Nanobody variants against an archaeal DsrE family protein

An aspartate on one of the target's helices stood out as the only acidic residue in an otherwise largely uncharged site. The target was an archaeal DsrE family protein, possibly a single domain of it, and the binder was a 113-residue nanobody (VHH). All structures and changes in binding described here were computed, and none was measured.

Target sequence: MTKILSIISSKEKDKISLGIGFSARQKQAGHDVRILFFGPSEVTIANDDEVSKLIENSFGSEKPSACIFVAQNAKVEEKLGKKVNLVKAGEYITKSIDEGYTPISF

Starting nanobody: DVQLQASGGGSVQAGGSLRLSCVASQNNINFVFQGWYRQVPGSQRERVALILIEWIFYAGSVEGRFTISRDNAKNSIYLQMNNLKPEDSAVYYCRALFGRDYWGQGTQVTVSS

Folding the sequences together gives this model.
Amino acid sequence: MTKILSIISSKEKDKISLGIGFSARQKQAGHDVRILFFGPSEVTIANDDEVSKLIENSFGSEKPSACIFVAQNAKVEEKLGKKVNLVKAGEYITKSIDEGYTPISF
Amino acid sequence: DVQLQASGGGSVQAGGSLRLSCVASQNNINFVFQGWYRQVPGSQRERVALILIEWIFYAGSVEGRFTISRDNAKNSIYLQMNNLKPEDSAVYYCRALFGRDYWGQGTQVTVSS
């Protein structure tokens, strides 16, 4: 069992979808996976129904996290907060690394 | 196998500055992250500064005083420590991740009041 922190930051739908799919497959394989949307991906997710549905279908009630400050600055906090858990990304990332999670970025 | 060598520690008065260096034994390695940690005897190592991809994170206690930087040509990261306080006294370790987790041997920083 591996501890993985998937950081999905790309604005590109294909890379976001790749990150979601990788993370879902690793969770299904029994790995401890944390998923964080951080940066441009947050805007894409907030405004794209296809990506939003992929998140819902991939993770169900175990919502991924996203950066609250990016969401606020991009004025997508309300939309995004319905889909993911909003967190302070700096604290989330650094605490995860200190807890032994290996970061992978998309 | 990668080895990390930390240097630049020493003794300074409060308010002083030090610059730590950490050199990797192999070049052309794209580390997932690199950073500085510190440890006082009897305590767990605490994170001081971290470079992850293009992002830099600092512990709150050092923000505004310490600066982490990277020079890929020299396979090195640095920690510029300004306005040092006695509570900054610790052994400082560099850390890097590439396939596995690598730690340097540490360099002592002692800040006297």

Residues were numbered sequentially along each chain, without an antibody numbering scheme. On the target, the aspartate, Asp98, shared a helical face with Gly90, Ile93, Thr94 and Ile97. Beside them lay the strand residues Ile7, Thr102, Pro103 and Ser105 and the loop residues Ser9 and Phe38. In the starting model, the nanobody's framework residues Tyr37 and Arg47 met Asp98, while CDR1 and CDR2 covered the hydrophobic surface nearby. Each variant was compared with its parent, the best design up to that point.

The first variant carried p.Ile53Glu in CDR2, where the isoleucine only grazed the target's Ser105. Once this mutation was included, binding was expected to increase greatly relative to the parent. Glu53 formed a hydrogen bond to Ser105, and the binder's Arg95 gained a salt bridge with the target's Asp98. A long polar side chain probably suited the serine better than a branched hydrocarbon did, although the new salt bridge may have shared in the gain. This variant became the parent.

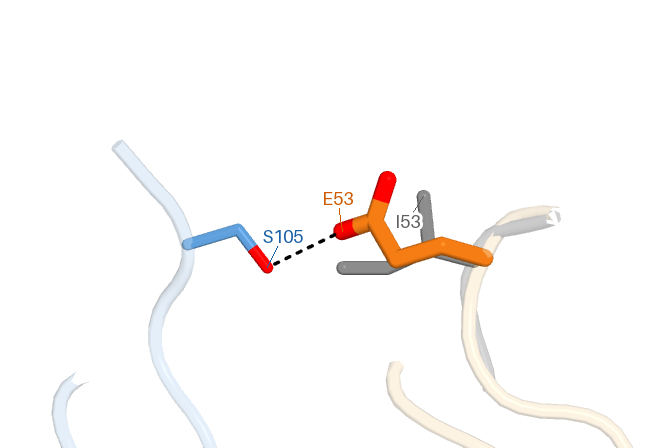
The binder's p.Ile53Glu beside target Ser105, with the old side chain in gray, the new one in orange and target residues in blue. Here and below, any dashes link polar atoms that lie close in one sampled model; the text goes by what most predictions agree on, which may be fewer bonds.

The next variant combined p.Val32Leu in CDR1 with p.Leu50Arg in CDR2. Val32 had rested on the target's Pro103, and Leu50 on its Ile97. The predicted effect on binding was strongly negative. No reliable placement of the nanobody emerged, so there were no new contacts to read. A charged arginine against an isoleucine was a plausible cause, but the two mutations were not separated here.

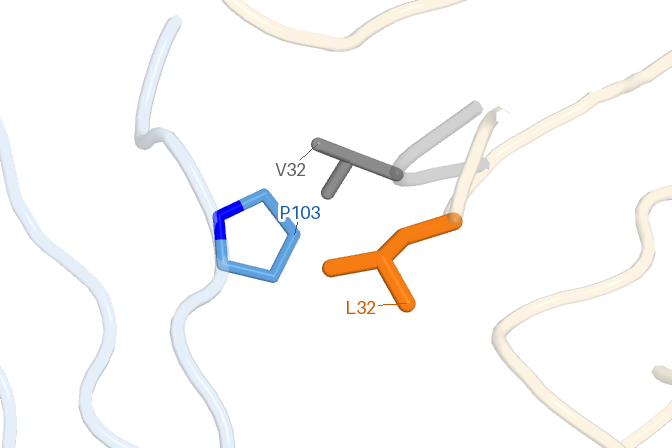
Position 32 with p.Val32Leu near target Pro103, the variant overlaid on the parent's pose.

In another pairing, p.Phe33Tyr changed a CDR1 ring lying against the target's Ile97 and Pro103, while p.Glu53Lys replaced the hydrogen-bond partner of its Ser105. If both were made, binding would probably be improved, according to the model. Tyr33 kept the phenylalanine's contacts, and Lys53 lay against Ser105. The binder's Tyr37 now also packed against Asp98, while its Leu97 drew away from the target's Thr102. Tyrosine seemingly preserved the hydrophobic fit, and lysine still offered a long side chain with a polar tip, but neither could be credited alone. Both mutations were carried into the new parent.

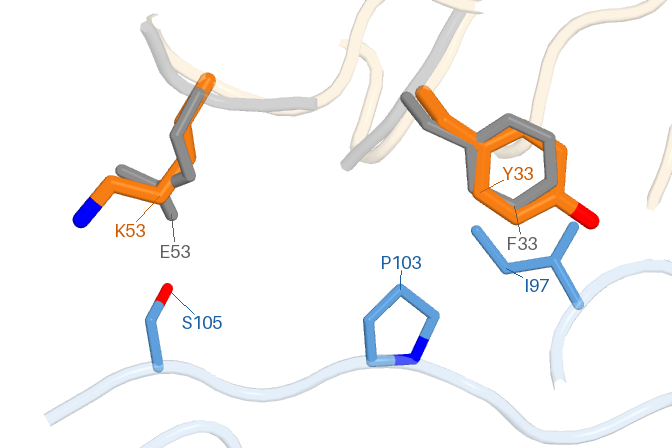
The p.Phe33Tyr and p.Glu53Lys mutations with target Ile97, Pro103 and Ser105.

Two CDR1 mutations followed, p.Asn30Asp and p.Val32Leu. Asn30 had no lasting contact with the target, and Val32 sat on the target's Pro103. With these applied, predicted binding was reduced. Asp30 likewise found no partner, and Leu32 stayed on the proline, but the binder's Tyr37 lost its packing against Asp98. The larger leucine might have nudged the interface, though the added charge could not be excluded.

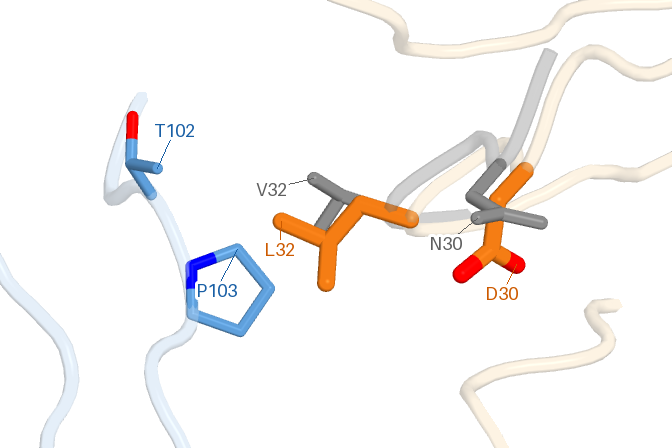
The p.Asn30Asp and p.Val32Leu mutations, shown with target Thr102 and Pro103.

Then p.Val32Leu was paired with p.Lys53Glu, at the binder residues touching the target's Pro103 and Ser105, respectively. With this pair considered, binding was expected to decrease sharply relative to the parent. Leu32 remained on Pro103, and Glu53 regained its hydrogen bond to Ser105. The contacts did not explain the drop, and the restored hydrogen bond was evidently not enough to prevent it.

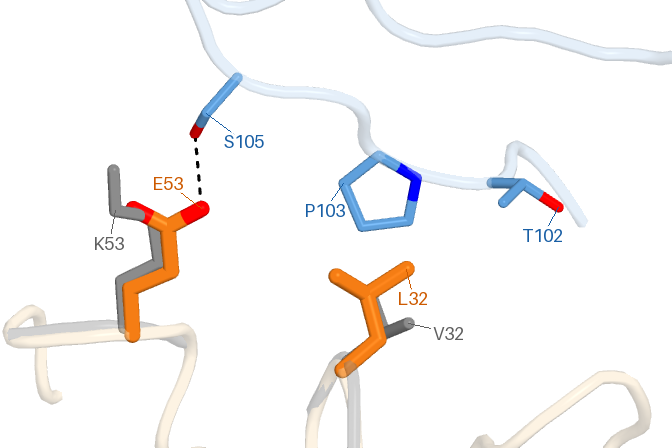
The p.Val32Leu and p.Lys53Glu mutations with target Thr102, Pro103 and Ser105.

A single-mutation variant carried only p.Val32Leu, again replacing the valine on the target's Pro103. Its computed effect on binding was negative. Leu32 kept that contact, and the binder's Lys53 even gained a hydrogen bond to Ser105. The position apparently suited the compact valine better than a longer side chain. The loss was milder than when Glu53 was also present, which suggested that lysine was the better residue at position 53, at least in this background.

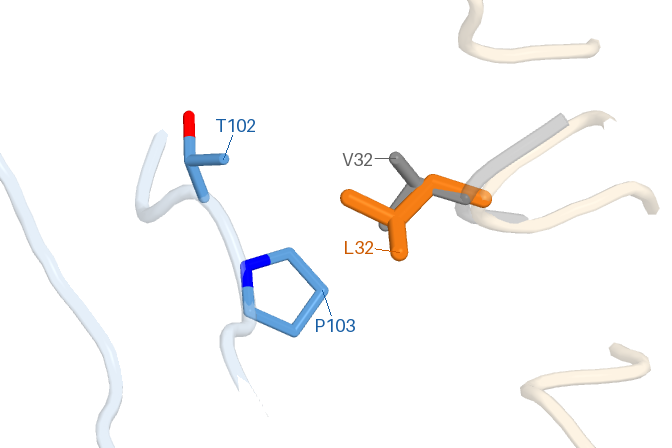
The p.Val32Leu mutation alone, next to target Thr102 and Pro103.

The following variant joined p.Val32Leu, at the contact with the target's Pro103, to p.Phe98Tyr in CDR3, where the binder's phenylalanine had no steady partner. If these were made, modelled binding would probably be compromised. Leu32 touched Pro103, Tyr98 engaged nothing consistently, and Lys53 again hydrogen-bonded to Ser105. The result resembled that of the leucine alone, which was therefore the likelier cause.

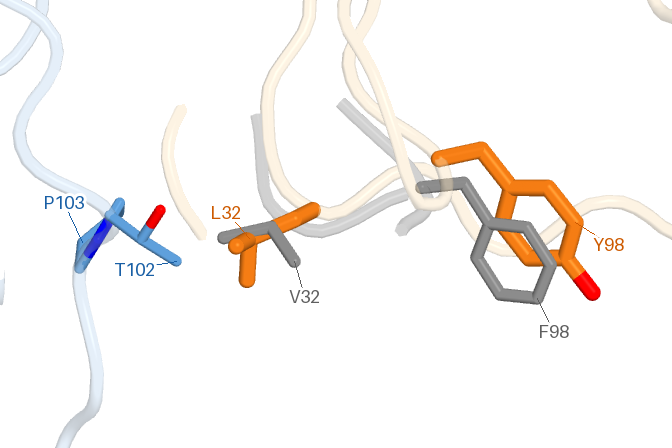
The variant carrying p.Val32Leu and p.Phe98Tyr, with target Thr102 and Pro103.

In CDR2, p.Leu52Met altered another residue that leaned on the target's Pro103. With it applied, binding was predicted to be reduced. Met52 held on to Pro103 and also reached the target's Ile7, so wider contact did not bring a better prediction. Perhaps the branched leucine filled this spot more snugly than the flexible methionine. The parent was retained.

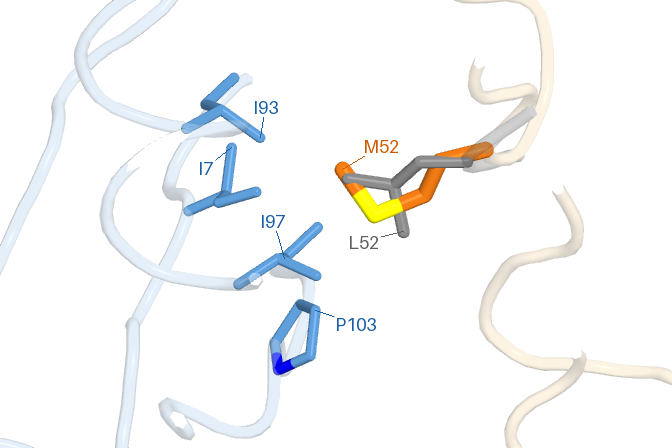
The p.Leu52Met mutation among target Ile7, Ile93, Ile97 and Pro103.

The CDR3 mutation p.Phe98Tyr was also tried by itself, on a ring that did not regularly touch the target. For this variant, binding was expected to stay about level with the parent. Tyr98 made no steady contact either, so its hydroxyl presumably had little to gain or disturb. The parent kept Phe98.

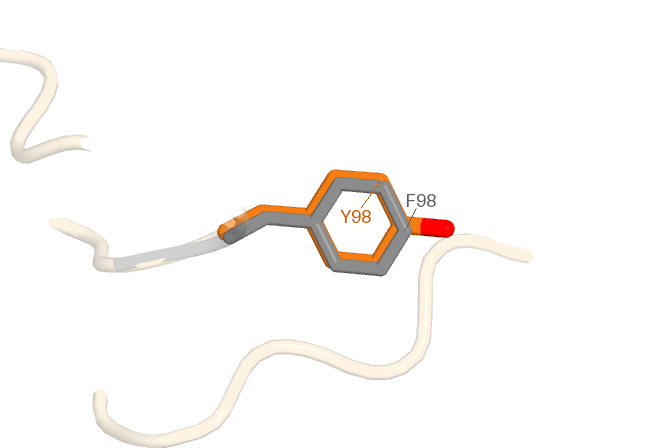
The binder's p.Phe98Tyr, with no target residue near enough to be drawn.

Next came p.Phe57Tyr in CDR2 together with p.Arg95Tyr in CDR3. Phe57 had lain across the target's helix at Gly90, Ile93 and Thr94, and Arg95 had formed a salt bridge with its Asp98. The predicted effect on binding was severely negative, and the model no longer settled on a dependable binding position. Tyrosine could not replace the arginine's charge, and an extra hydroxyl at position 57 might have crowded the helix. Either or both could have been responsible.

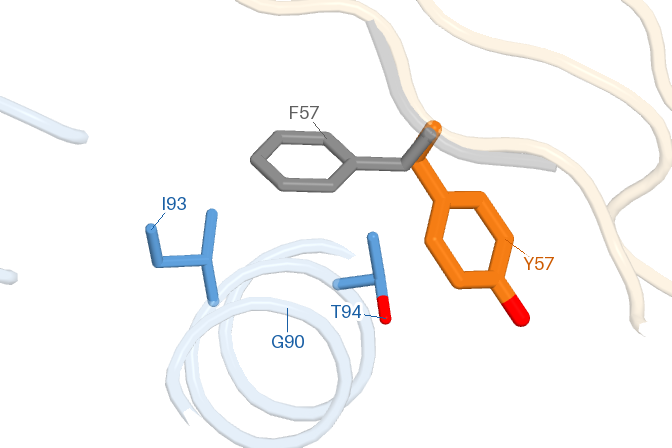
Position 57 with p.Phe57Tyr near target Gly90, Ile93 and Thr94, the variant overlaid on the parent's pose.

Another variant combined p.Phe57Thr, at that same ring on the helix, with p.Leu97Arg in CDR3, where the binder's leucine only brushed the target's Thr102 and Pro103. If these were made, binding would probably be badly compromised, by the model's estimate. Arg97 hydrogen-bonded to Thr102, but Thr57 barely reached Thr94. The binder's Trp55 left the target's Ile7 and Ser9 for Gly90, Ile93 and Thr94, and Tyr37 stopped packing against Asp98. The tryptophan seemed to move into the space the phenylalanine had vacated, at the cost of its own seat. That pointed to a need for a large ring at position 57, although the arginine's share was unknown.

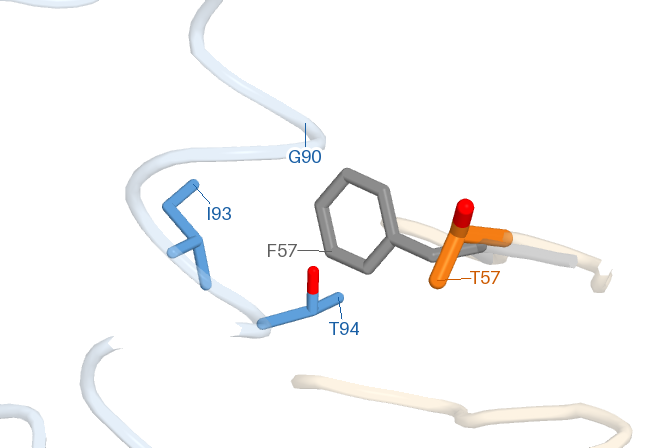
The p.Phe57Thr mutation facing target Gly90, Ile93 and Thr94.

The neighbouring CDR2 mutation p.Ile56Leu exchanged a side chain that had no regular contact with the target. With it applied, predicted binding was roughly maintained. Leu56 did not engage the target either, and swapping one hydrophobic isomer for another probably mattered little there. It was not carried forward.

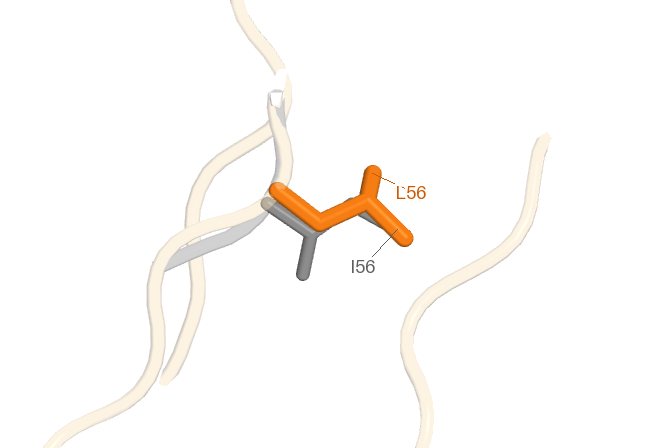
The binder's p.Ile56Leu, with no target residue close enough to appear.

The mutation p.Leu50Phe put a ring where the CDR2 leucine had packed against the target's Ile97. Once it was taken into account, binding was expected to fall far below that of the parent. Phe50 met Ile93 instead, and the surrounding contacts shifted. The binder's Leu52 picked up Ile93, Lys53 hydrogen-bonded to Ser105, and Phe57 traded Thr94 for the target's Phe38. Meanwhile Tyr33 lost Pro103, and Tyr37 lost its packing on Asp98. The ring was probably too bulky for the leucine's space and pushed its neighbours out of register.

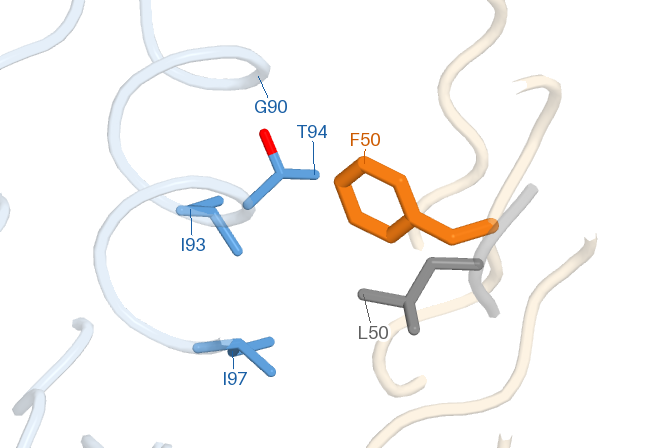
The p.Leu50Phe mutation against target Gly90, Ile93, Thr94 and Ile97.

The pair p.Val32Ile and p.Leu52Asn changed two binder residues that both rested on the target's Pro103. The computed effect on binding was strongly negative, and the complex could not be modelled with confidence. Asparagine would have brought a polar amide to a nonpolar patch, while isoleucine added bulk where leucine had already fared poorly. Their separate roles remained unresolved.

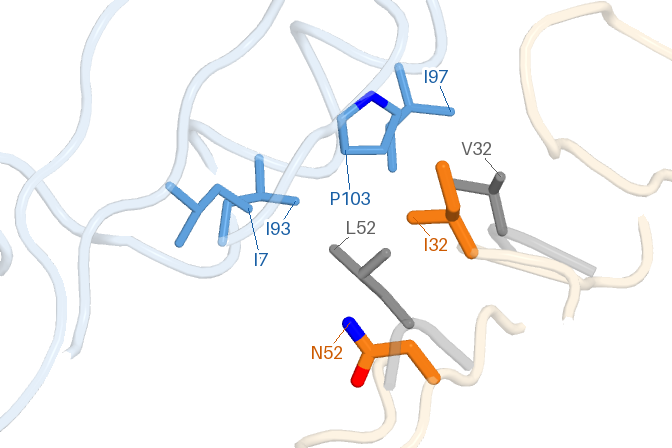
The p.Val32Ile and p.Leu52Asn mutations with target Ile7, Ile93, Ile97 and Pro103.

In CDR3, p.Arg95Met replaced the arginine paired with the target's Asp98 by a long, uncharged side chain. If it were made, predicted binding would probably be severely compromised. No trustworthy arrangement of the complex was found. Since this mutation stood alone, it suggested that the positive charge facing Asp98 helped anchor the nanobody, in agreement with the variant that had tyrosine here.

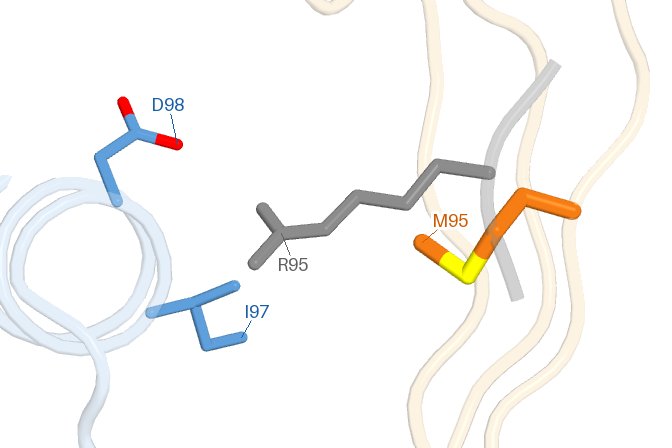
The p.Arg95Met mutation shown with target Ile97 and Asp98.

In CDR1, p.Tyr33His changed the ring that covered the target's Ile97 and Pro103. With it applied, binding was predicted to be greatly reduced. His33 still touched both residues, but the binder's Tyr37 no longer packed against Asp98. The smaller, more polar imidazole was probably a poorer cover for this hydrophobic patch than a six-membered ring.

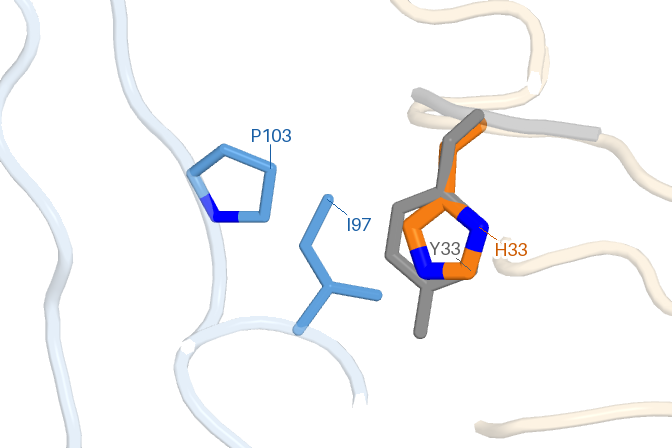
The p.Tyr33His mutation over target Ile97 and Pro103.

The best design overall was the third variant, which differed from the starting nanobody by p.Phe33Tyr and p.Ile53Lys. Its predicted binding was far better than that of the start, and its interface was modelled with moderate confidence.

Final nanobody: DVQLQASGGGSVQAGGSLRLSCVASQNNINFVYQGWYRQVPGSQRERVALILKEWIFYAGSVEGRFTISRDNAKNSIYLQMNNLKPEDSAVYYCRALFGRDYWGQGTQVTVSS

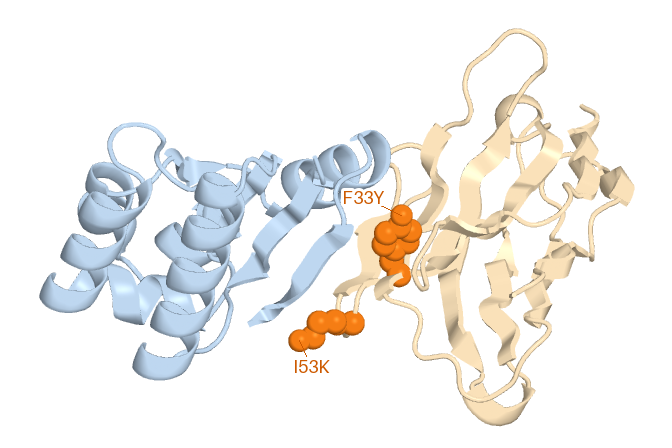
The whole final complex, with the target in pale blue, the binder in pale orange and the side chains that differ from the start as orange spheres.

Taken together, the predictions favored a close-fitting hydrophobic surface with polar anchors beside it. The target's Asp98 called for the binder's Arg95, alongside a salt bridge from Arg47 and a hydrogen bond from Tyr37, neither of which was mutated. The target's Ile97 and Pro103 were best covered by compact Val32, a six-membered ring such as Tyr33, and leucines at positions 50 and 52. Phe57 suited the helix at Gly90, Ile93 and Thr94, with the unmutated Trp55 lying on Ile7, Ser9 and Phe38. Near the target's Ser105, a long polar residue was favored at position 53, with lysine apparently ahead of glutamate. Binder positions 56 and 98 tolerated conservative swaps without gain. The predictions argued against removing the charge at 95, adding bulk at 32 or 50, and placing methionine at 52 or histidine at 33. Less certainly, because these came only in pairs, they also disfavored arginine at 50, asparagine at 52 and replacing Phe57.